# Side chains at the interface of a nanobody designed against NapD

The starting design was a 114-residue nanobody set against a β-sheet face of the chaperone NapD from Rhodocyclales. All structures and effects of sequence changes described here were computed, with nothing measured at the bench.

Target sequence: MNTTASEAISISSLIVGAQPAKAAAVRASLGTLAGVEVHAVTEDGRMIVTVEAASDDATVQAFETIRRLPGVLSAAMVYHRYESDPDGEV

Starting nanobody: QVQLVESGGGLVQAGGSLRLSCAASGSRIEYYPIGWYRQAPGKQRELVAAIFHGGLTFYADSVKGRFTLSRDNAKNTVYLQMNSLKPEDTAVYYCNVIGSSSYWGQGTQVTVSS

A model of the two together, with the target as the first chain:
């Protein structure tokens, strides 16, 4: 239907902790996920990651995928915002 | 919609200090995960520091121990205190909401002379 007039975006920020020895592989895996961006990686394996998705359900699926990646020790959502189309706020 | 304006850049000798400001309008700055990014000539923009809900902070390894974030909610502003500056810190510095790709401001130039 008309996706441009009522597009909604879910934006989340995560702190992902990975085994330091696996951090490069985790980053590579994150880079294959649609809407997922790695903003920083520390040598002790912490990562700042964002997830942009079309819905909260898609966000939950991405979050669960990230938590299950080999080498991921933890993932914590530290920010979440769901923005609807401003013209469709009713 | 929150708007963010960077300021406080300048020319400083190595070992010196600068404080950058990220002033918000249109909304409360503490509602958003604010990141400071930098981009040196010919390089990709990189996140160097972030402040989240409740004051949780993150620092990239390259700046940890030298850069300090703070947030002044009364002034609706996030500050980046940069100490022990090195020539490698030379870049345009931007603040933005982490995860936003909508637009980047003009940034503020930081130049560290050796």
């Amino acid at each position: 239907m008309n996706t441009t007039a009522s597009e909604a975006i879910s934006i989340s920020s995560l702190i992902v902790g990975a085994q330091p020895a696996k951090a490069a592989a985790v980053r590579a895996s994150l880079g294959t996920l649609a809407g997922v961006e790695v903003h920083a990686v520390t040598e002790d394996g912490r990562m700042i990651v964002t997830v942009e998705a079309a819905s909260d359900d898609a966000t939950v699926q991405a979050f669960e995928t990230i938590r299950r990646l080999p080498g991921v020790l933890s993932a914590a959502m530290v920010y979440h915002r769901y923005e609807s189309d401003p013209d469709g706020e009713v | 919609q929150v708007q963010l304006v960077e300021s406080g850049g300048g020319l400083v000798q190595a070992g010196g200090s600068l404080r950058l400001s990220c002033a918000a309008s249109g909304s409360r700055i503490e509602y958003y995960p604010i990141g400071w990014y930098r981009q040196a000539p010919g390089k990709q923009r990189e996140l160097v520091a972030a402040i989240f809900h409740g004051g949780l902070t993150f620092y990239a390894d390259s700046v940890k121990g030298r850069f300090t974030l703070s947030r002044d909610n009364a002034k609706n502003t996030v500050y980046l205190q940069m100490n022990s500056l090195k020539p490698e810190d030379t870049a345009v510095y931007y603040c933005n909401v982490i995860g936003s790709s909508s637009y980047w401001g003009q940034g503020t130039q930081v130049t560290v002379s050796s």

Numbering runs sequentially along each chain, without an antibody scheme. The nanobody's CDR2 residues Phe52, Leu56 and Phe58, together with framework Leu47, covered a largely hydrophobic patch around target Ile15, Ala40, Ile48 and Val78. In CDR1, Tyr32 lay against target Arg81 and Pro33 against target Tyr79, while framework Tyr37 hydrogen-bonded to target His39.

Each mutant was compared with the baseline, the best design up to that point. Residues belong to the nanobody unless marked as target or NapD.

## The CDR2 patch and its neighbors

With Phe52Gln + Phe58Leu included, the binder was predicted to fall far short of the baseline. Phe52 had rested on target Ile48 and Val78, and Phe58 on target Ala40, Thr42 and Ile48. The mutant had no reliable docked position, plausibly because a polar amide and a smaller aliphatic group covered this patch less well than two rings.

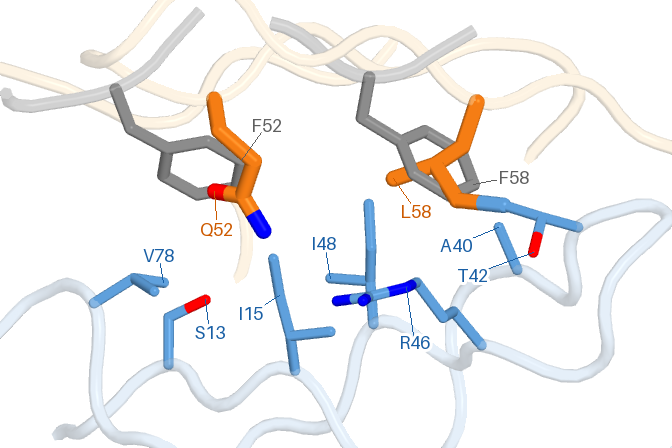
Phe52Gln and Phe58Leu near target Ile48 and Val78, with old side chains gray, new ones orange and target residues blue. Only one of the repeated predictions is pictured each time, with dashes for its possible hydrogen bonds; some don't hold up in repeat predictions, and the text doesn't count them.

If Tyr31Leu + Pro33Phe was made, predicted binding was far poorer. Tyr31 had only grazed target Tyr79, whereas Pro33 sat against it. No convincing complex emerged, and one possibility is that phenylalanine was too bulky for the proline's place.

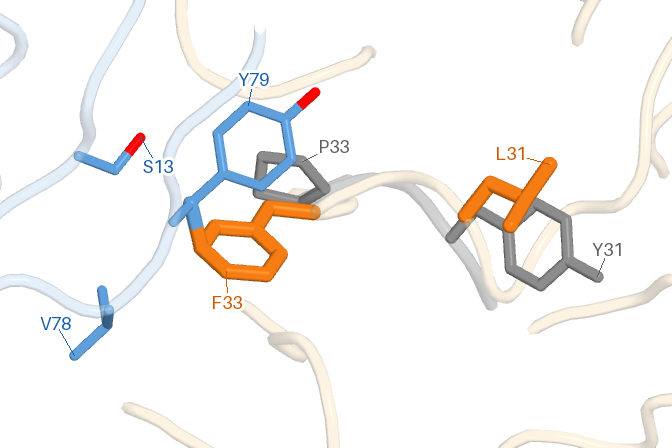
Tyr31Leu and Pro33Phe beside target Val78 and Tyr79.

For Tyr32Gln + Gly99Met, expected binding was on par with the baseline's. Gln32 merely brushed target Tyr79 and Arg81, giving up the tyrosine's packing on Arg81, while Met99 in CDR3 settled on target Ile11, which glycine had hardly reached. Loss and gain may have cancelled, and neither substitution was kept.

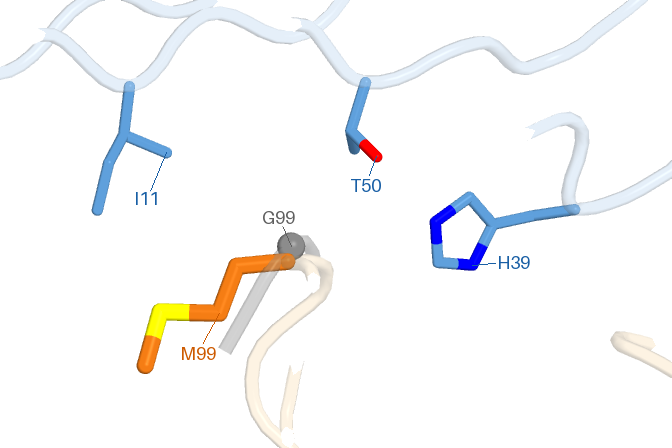
Gly99Met with target Ile11, His39 and Thr50.

Carrying His53Tyr + Phe58Trp, the binder was expected to underperform the baseline badly. His53 had made only glancing contact with target Val78, and the mutant could not be placed with confidence. Tryptophan is aromatic too, but its larger ring may not have suited Phe58's seat over target Ala40, Thr42 and Ile48.

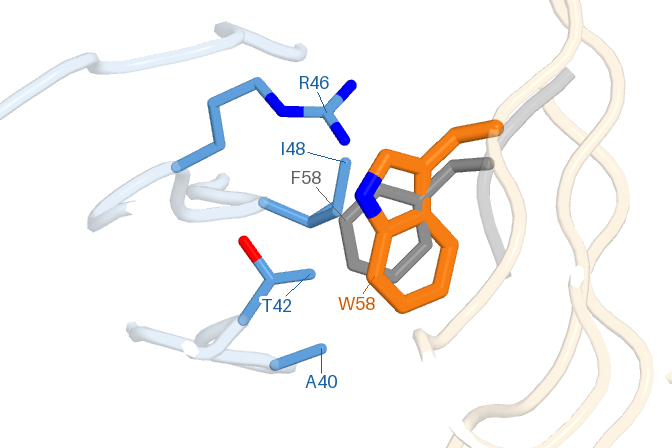
Phe58Trp with target Ala40, Thr42 and Ile48.

Making Phe52Pro + Leu56Tyr was likely to weaken binding greatly. The original residues had covered target Ile48, Val78 and Ile15, and the mutant's placement was uncertain. Proline removes the aromatic surface and constrains the backbone, though the larger tyrosine could also have contributed.

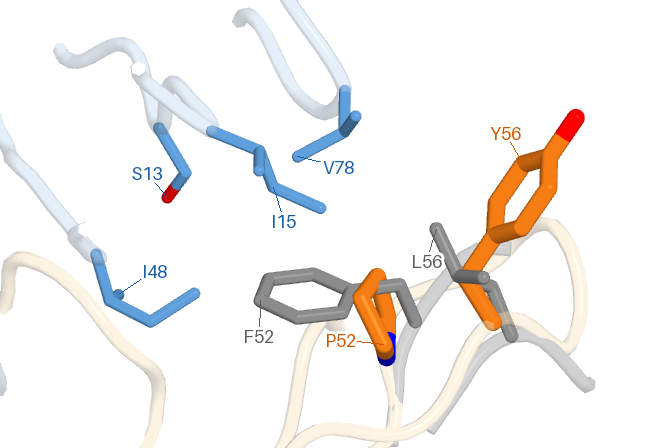
Phe52Pro and Leu56Tyr, overlaid on the earlier design's pose, near target Ile15, Ile48 and Val78.

## CDR1, CDR3 and NapD's C-terminal tail

For Tyr31Asn + Ser102Lys, predicted binding was stronger, and this became the baseline. Asn31 skimmed target Tyr79 much as tyrosine had. Ser102 had lacked a steady partner, but the long, positive Lys102 reached target Asp87, packing against it and forming a salt bridge. That is the visible explanation, although the substitutions were not separated.

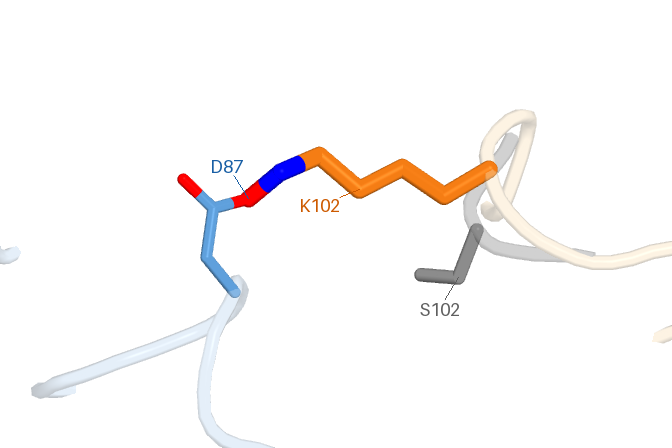
Ser102Lys with target Asp87.

With Asn31His + Tyr59Phe, the binder was predicted to track the baseline closely and was not adopted. Both positions stayed peripheral, 31 near target Tyr79 and 59 near target Thr42. Lys102 lost its packing on target Asp87 at no evident cost, suggesting that this packing was dispensable.

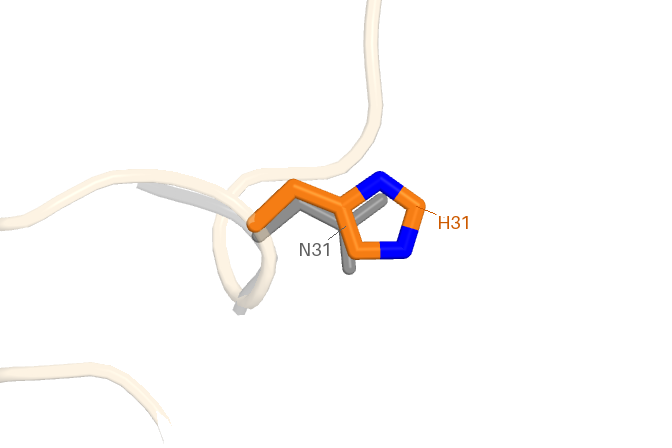
Asn31His, with no target residue close enough to be drawn.

If Pro33Tyr + Lys102Arg was made, modelled binding dropped sharply. No dependable pose remained to show either the target Tyr79 contact or the Asp87 salt bridge. Since arginine preserves the charge, suspicion falls more on another large ring at 33.

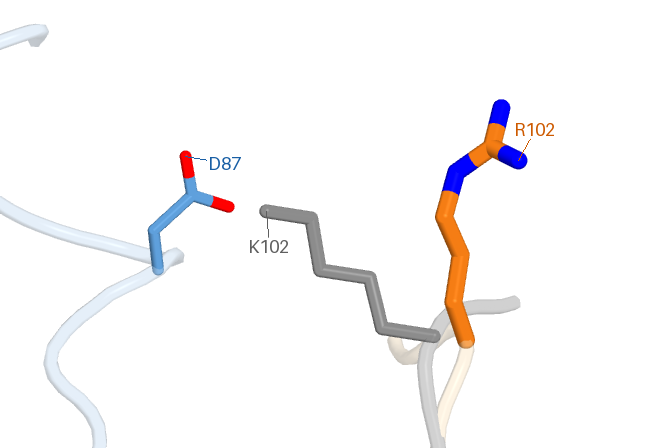
Lys102Arg, overlaid on the earlier design's pose, near target Asp87.

For Phe58Met + Ile98Leu, expected binding was much weaker than the baseline's. Ile98 in CDR3 had leaned on target His39, and the mutant found no trustworthy fit. Methionine is hydrophobic but flexible, and may have been a poor stand-in for the flat ring at 58.

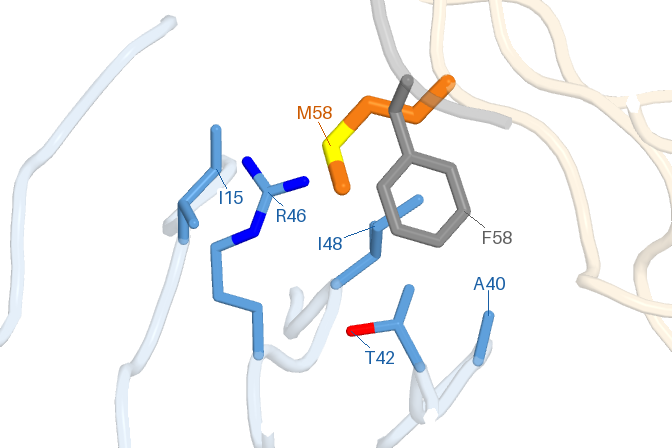
Phe58Met with target Ala40, Thr42 and Ile48.

With Pro33Gly + Lys102Tyr, the binder was predicted to trail far behind the baseline, again without a well-defined complex. Glycine offers no side chain to target Tyr79 and loosens the backbone, while tyrosine cannot form a salt bridge with target Asp87. Either could have mattered.

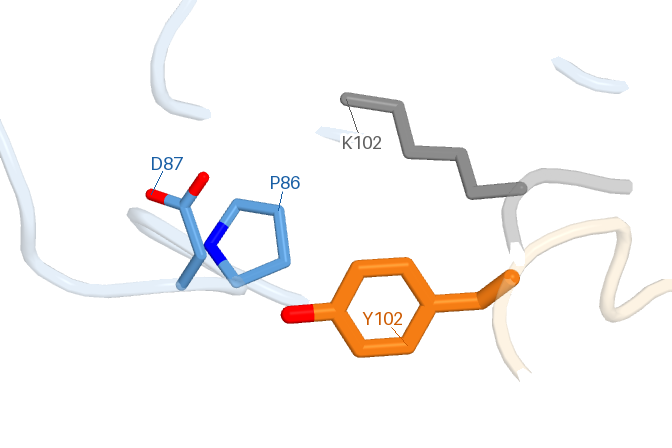
Lys102Tyr near target Pro86 and Asp87.

## Positions 56 and 98 on the sheet face

If Asn31Tyr + Leu56Glu was made, binding was likely to be far poorer. The restored Tyr31 still just grazed target Tyr79, and Lys102 no longer packed on target Asp87. Glu56 stayed against target Ile15, so a carboxylate now occupied a greasy spot, probably at a cost in lost hydration.

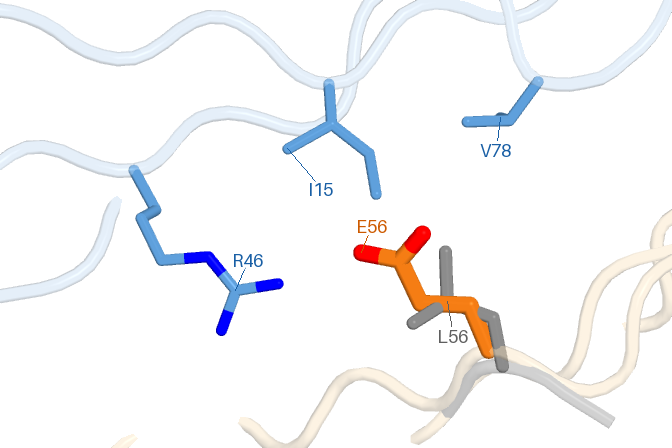
Leu56Glu with target Ile15, Arg46 and Val78.

For Leu56Thr + Ile98Leu, predicted binding was weaker than the baseline's. The shorter, more polar Thr56 scarcely reached target Ile15. Leu98 packed on target Ile48 where isoleucine had met His39, and Lys102's packing on target Asp87 disappeared. Reduced hydrophobic cover at 56 is a reasonable explanation.

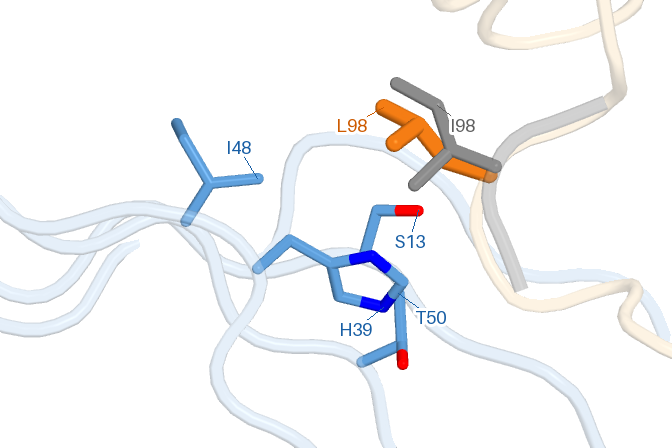
Ile98Leu among target His39, Ile48 and Thr50.

With Phe58Pro + Ile98Asp included, the binder was expected to underperform by a wide margin. It could not be docked convincingly. The pair removed the ring over target Ile48 and put a charge where a hydrocarbon had met target His39, both plausible liabilities.

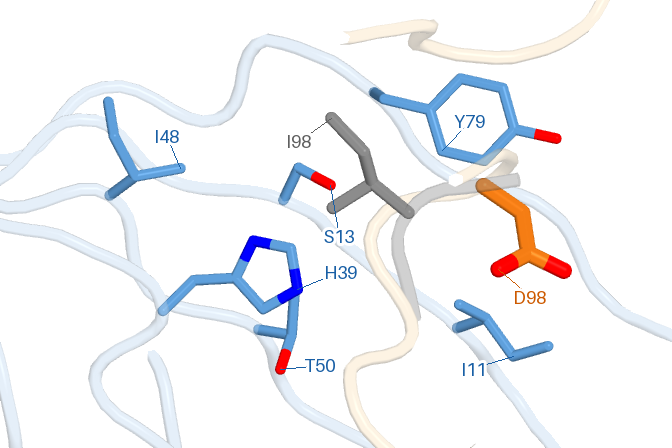
Ile98Asp near target His39, Ile48 and Thr50.

## Around NapD's Tyr79 and Arg81

If Pro33Ala + Gly99Gln was made, predicted binding improved, giving a new baseline. The small Ala33 kept the packing on target Tyr79. Gly99 had lain loosely near target His39 and Thr50, whereas Gln99 hydrogen-bonded to target Arg81.

The pose also shifted. Asn31 gained a backbone hydrogen bond to target Tyr79, and Ser100 gained hydrogen bonds to target Glu37 and, through backbone, Glu52. These apparently outweighed the lost packing of Leu56 on target Ile15 and Lys102 on target Asp87.

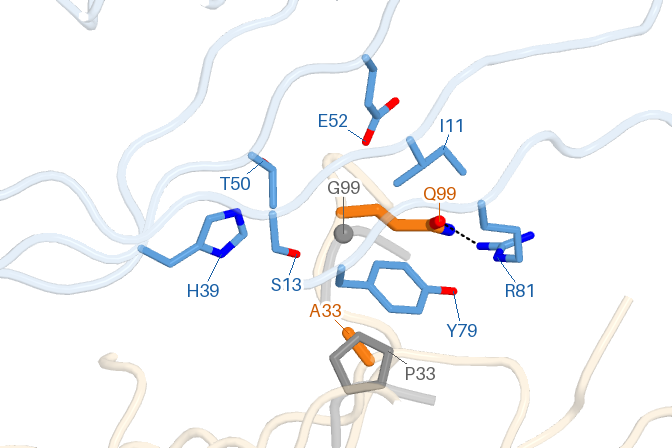
Pro33Ala and Gly99Gln with target Glu52, Tyr79 and Arg81.

For His53Ser + Gln99Gly, expected binding was far weaker than the baseline's. Ser53 still packed on target Tyr79, as histidine did in the shifted pose. However, Gly99 could not hydrogen-bond to target Arg81, and Ser100 lost its bonds to both target glutamates. A new bond from Tyr32 to target Arg81 evidently did not compensate.

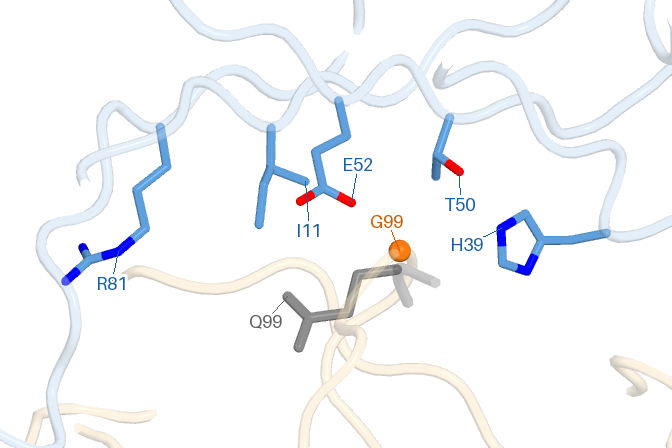
Gln99Gly with target Ile11, Glu52 and Arg81.

With His53Tyr + Gln99Gly, the binder was likewise predicted to lag far behind. Tyr53 kept the contact with target Tyr79, and Tyr32 again took over the bond to target Arg81. Gone were Asn31's bond to target Tyr79, Ser100's bond to target Glu37 and Ile98's packing on target His39. Similar losses with very different residues at 53 point toward the missing glutamine.

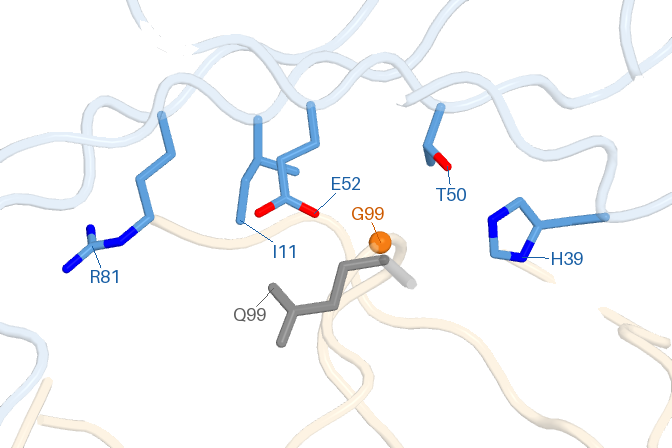
Gln99Gly near target His39, Thr50 and Arg81.

## The strand at NapD's Val78

If Leu56Ile + Ile98Leu was made, binding was likely to be better, and this pair joined the baseline. Position 56 now lay on target Val78, and isoleucine preserved that packing. Leu98 rested on target Thr50 instead of His39, and His53 gained a backbone-to-backbone hydrogen bond with target Val78. The two isomer swaps may have refined the fit. Ile98Leu had also appeared in weaker mutants, so its value may depend on its partner and the pose.

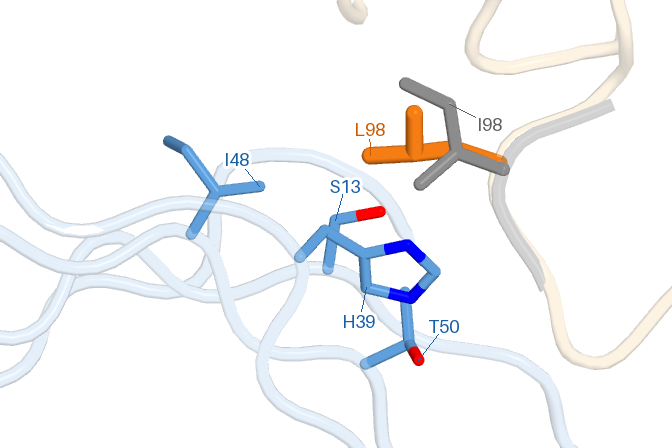
Ile98Leu with target Ser13, His39, Ile48 and Thr50.

For Arg28Pro + His53Ser, predicted binding was comparable, so the baseline stood. Position 28 in CDR1 had no steady target contact either way. Ser53 only brushed target Tyr79 and lacked the backbone bond to target Val78, so the contacts do not explain the unchanged outcome. That tolerance further implicates Gln99Gly in the earlier losses.

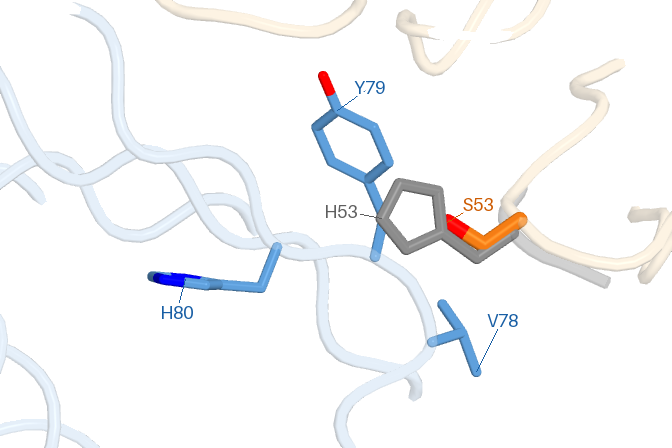
His53Ser beside target Val78, Tyr79 and His80.

## What NapD wants from a binder

The best design carried Tyr31Asn + Pro33Ala + Leu56Ile + Ile98Leu + Gly99Gln + Ser102Lys. It was predicted to bind far better than the start, with a confidently modelled interface.

Final nanobody: QVQLVESGGGLVQAGGSLRLSCAASGSRIENYAIGWYRQAPGKQRELVAAIFHGGITFYADSVKGRFTLSRDNAKNTVYLQMNSLKPEDTAVYYCNVLQSSKYWGQGTQVTVSS

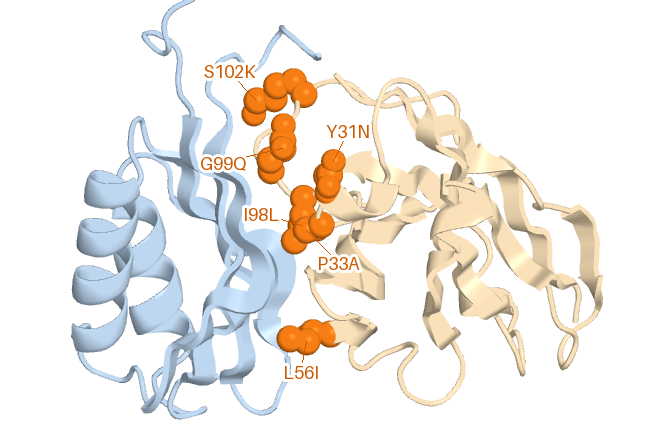
The final complex, with the target pale blue, the nanobody pale orange and side chains that differ from the start as orange spheres.

The predictions favored a hydrophobic center, with Leu47, Phe52 and Phe58 converging on target Ile48, Ile56 on target Val78, and Leu98 on target Thr50. Around it, they favored a small side chain such as Ala33 against target Tyr79, and a polar CDR3. Gln99, which ended up packed on target Ile11, appeared to support Ser100's hydrogen bonds to target Glu37 and Glu52. Asn31 contributed a backbone bond, while Lys102 was retained without a lasting contact. Positions 28, 53 and 59 tolerated at least some change.

The predictions argued against replacing either phenylalanine, large rings or glycine at 33, polar or acidic residues at 56, aspartate at 98, and returning 99 to glycine in the shifted pose. Because every mutant carried two substitutions, these preferences remain inferences from pairs.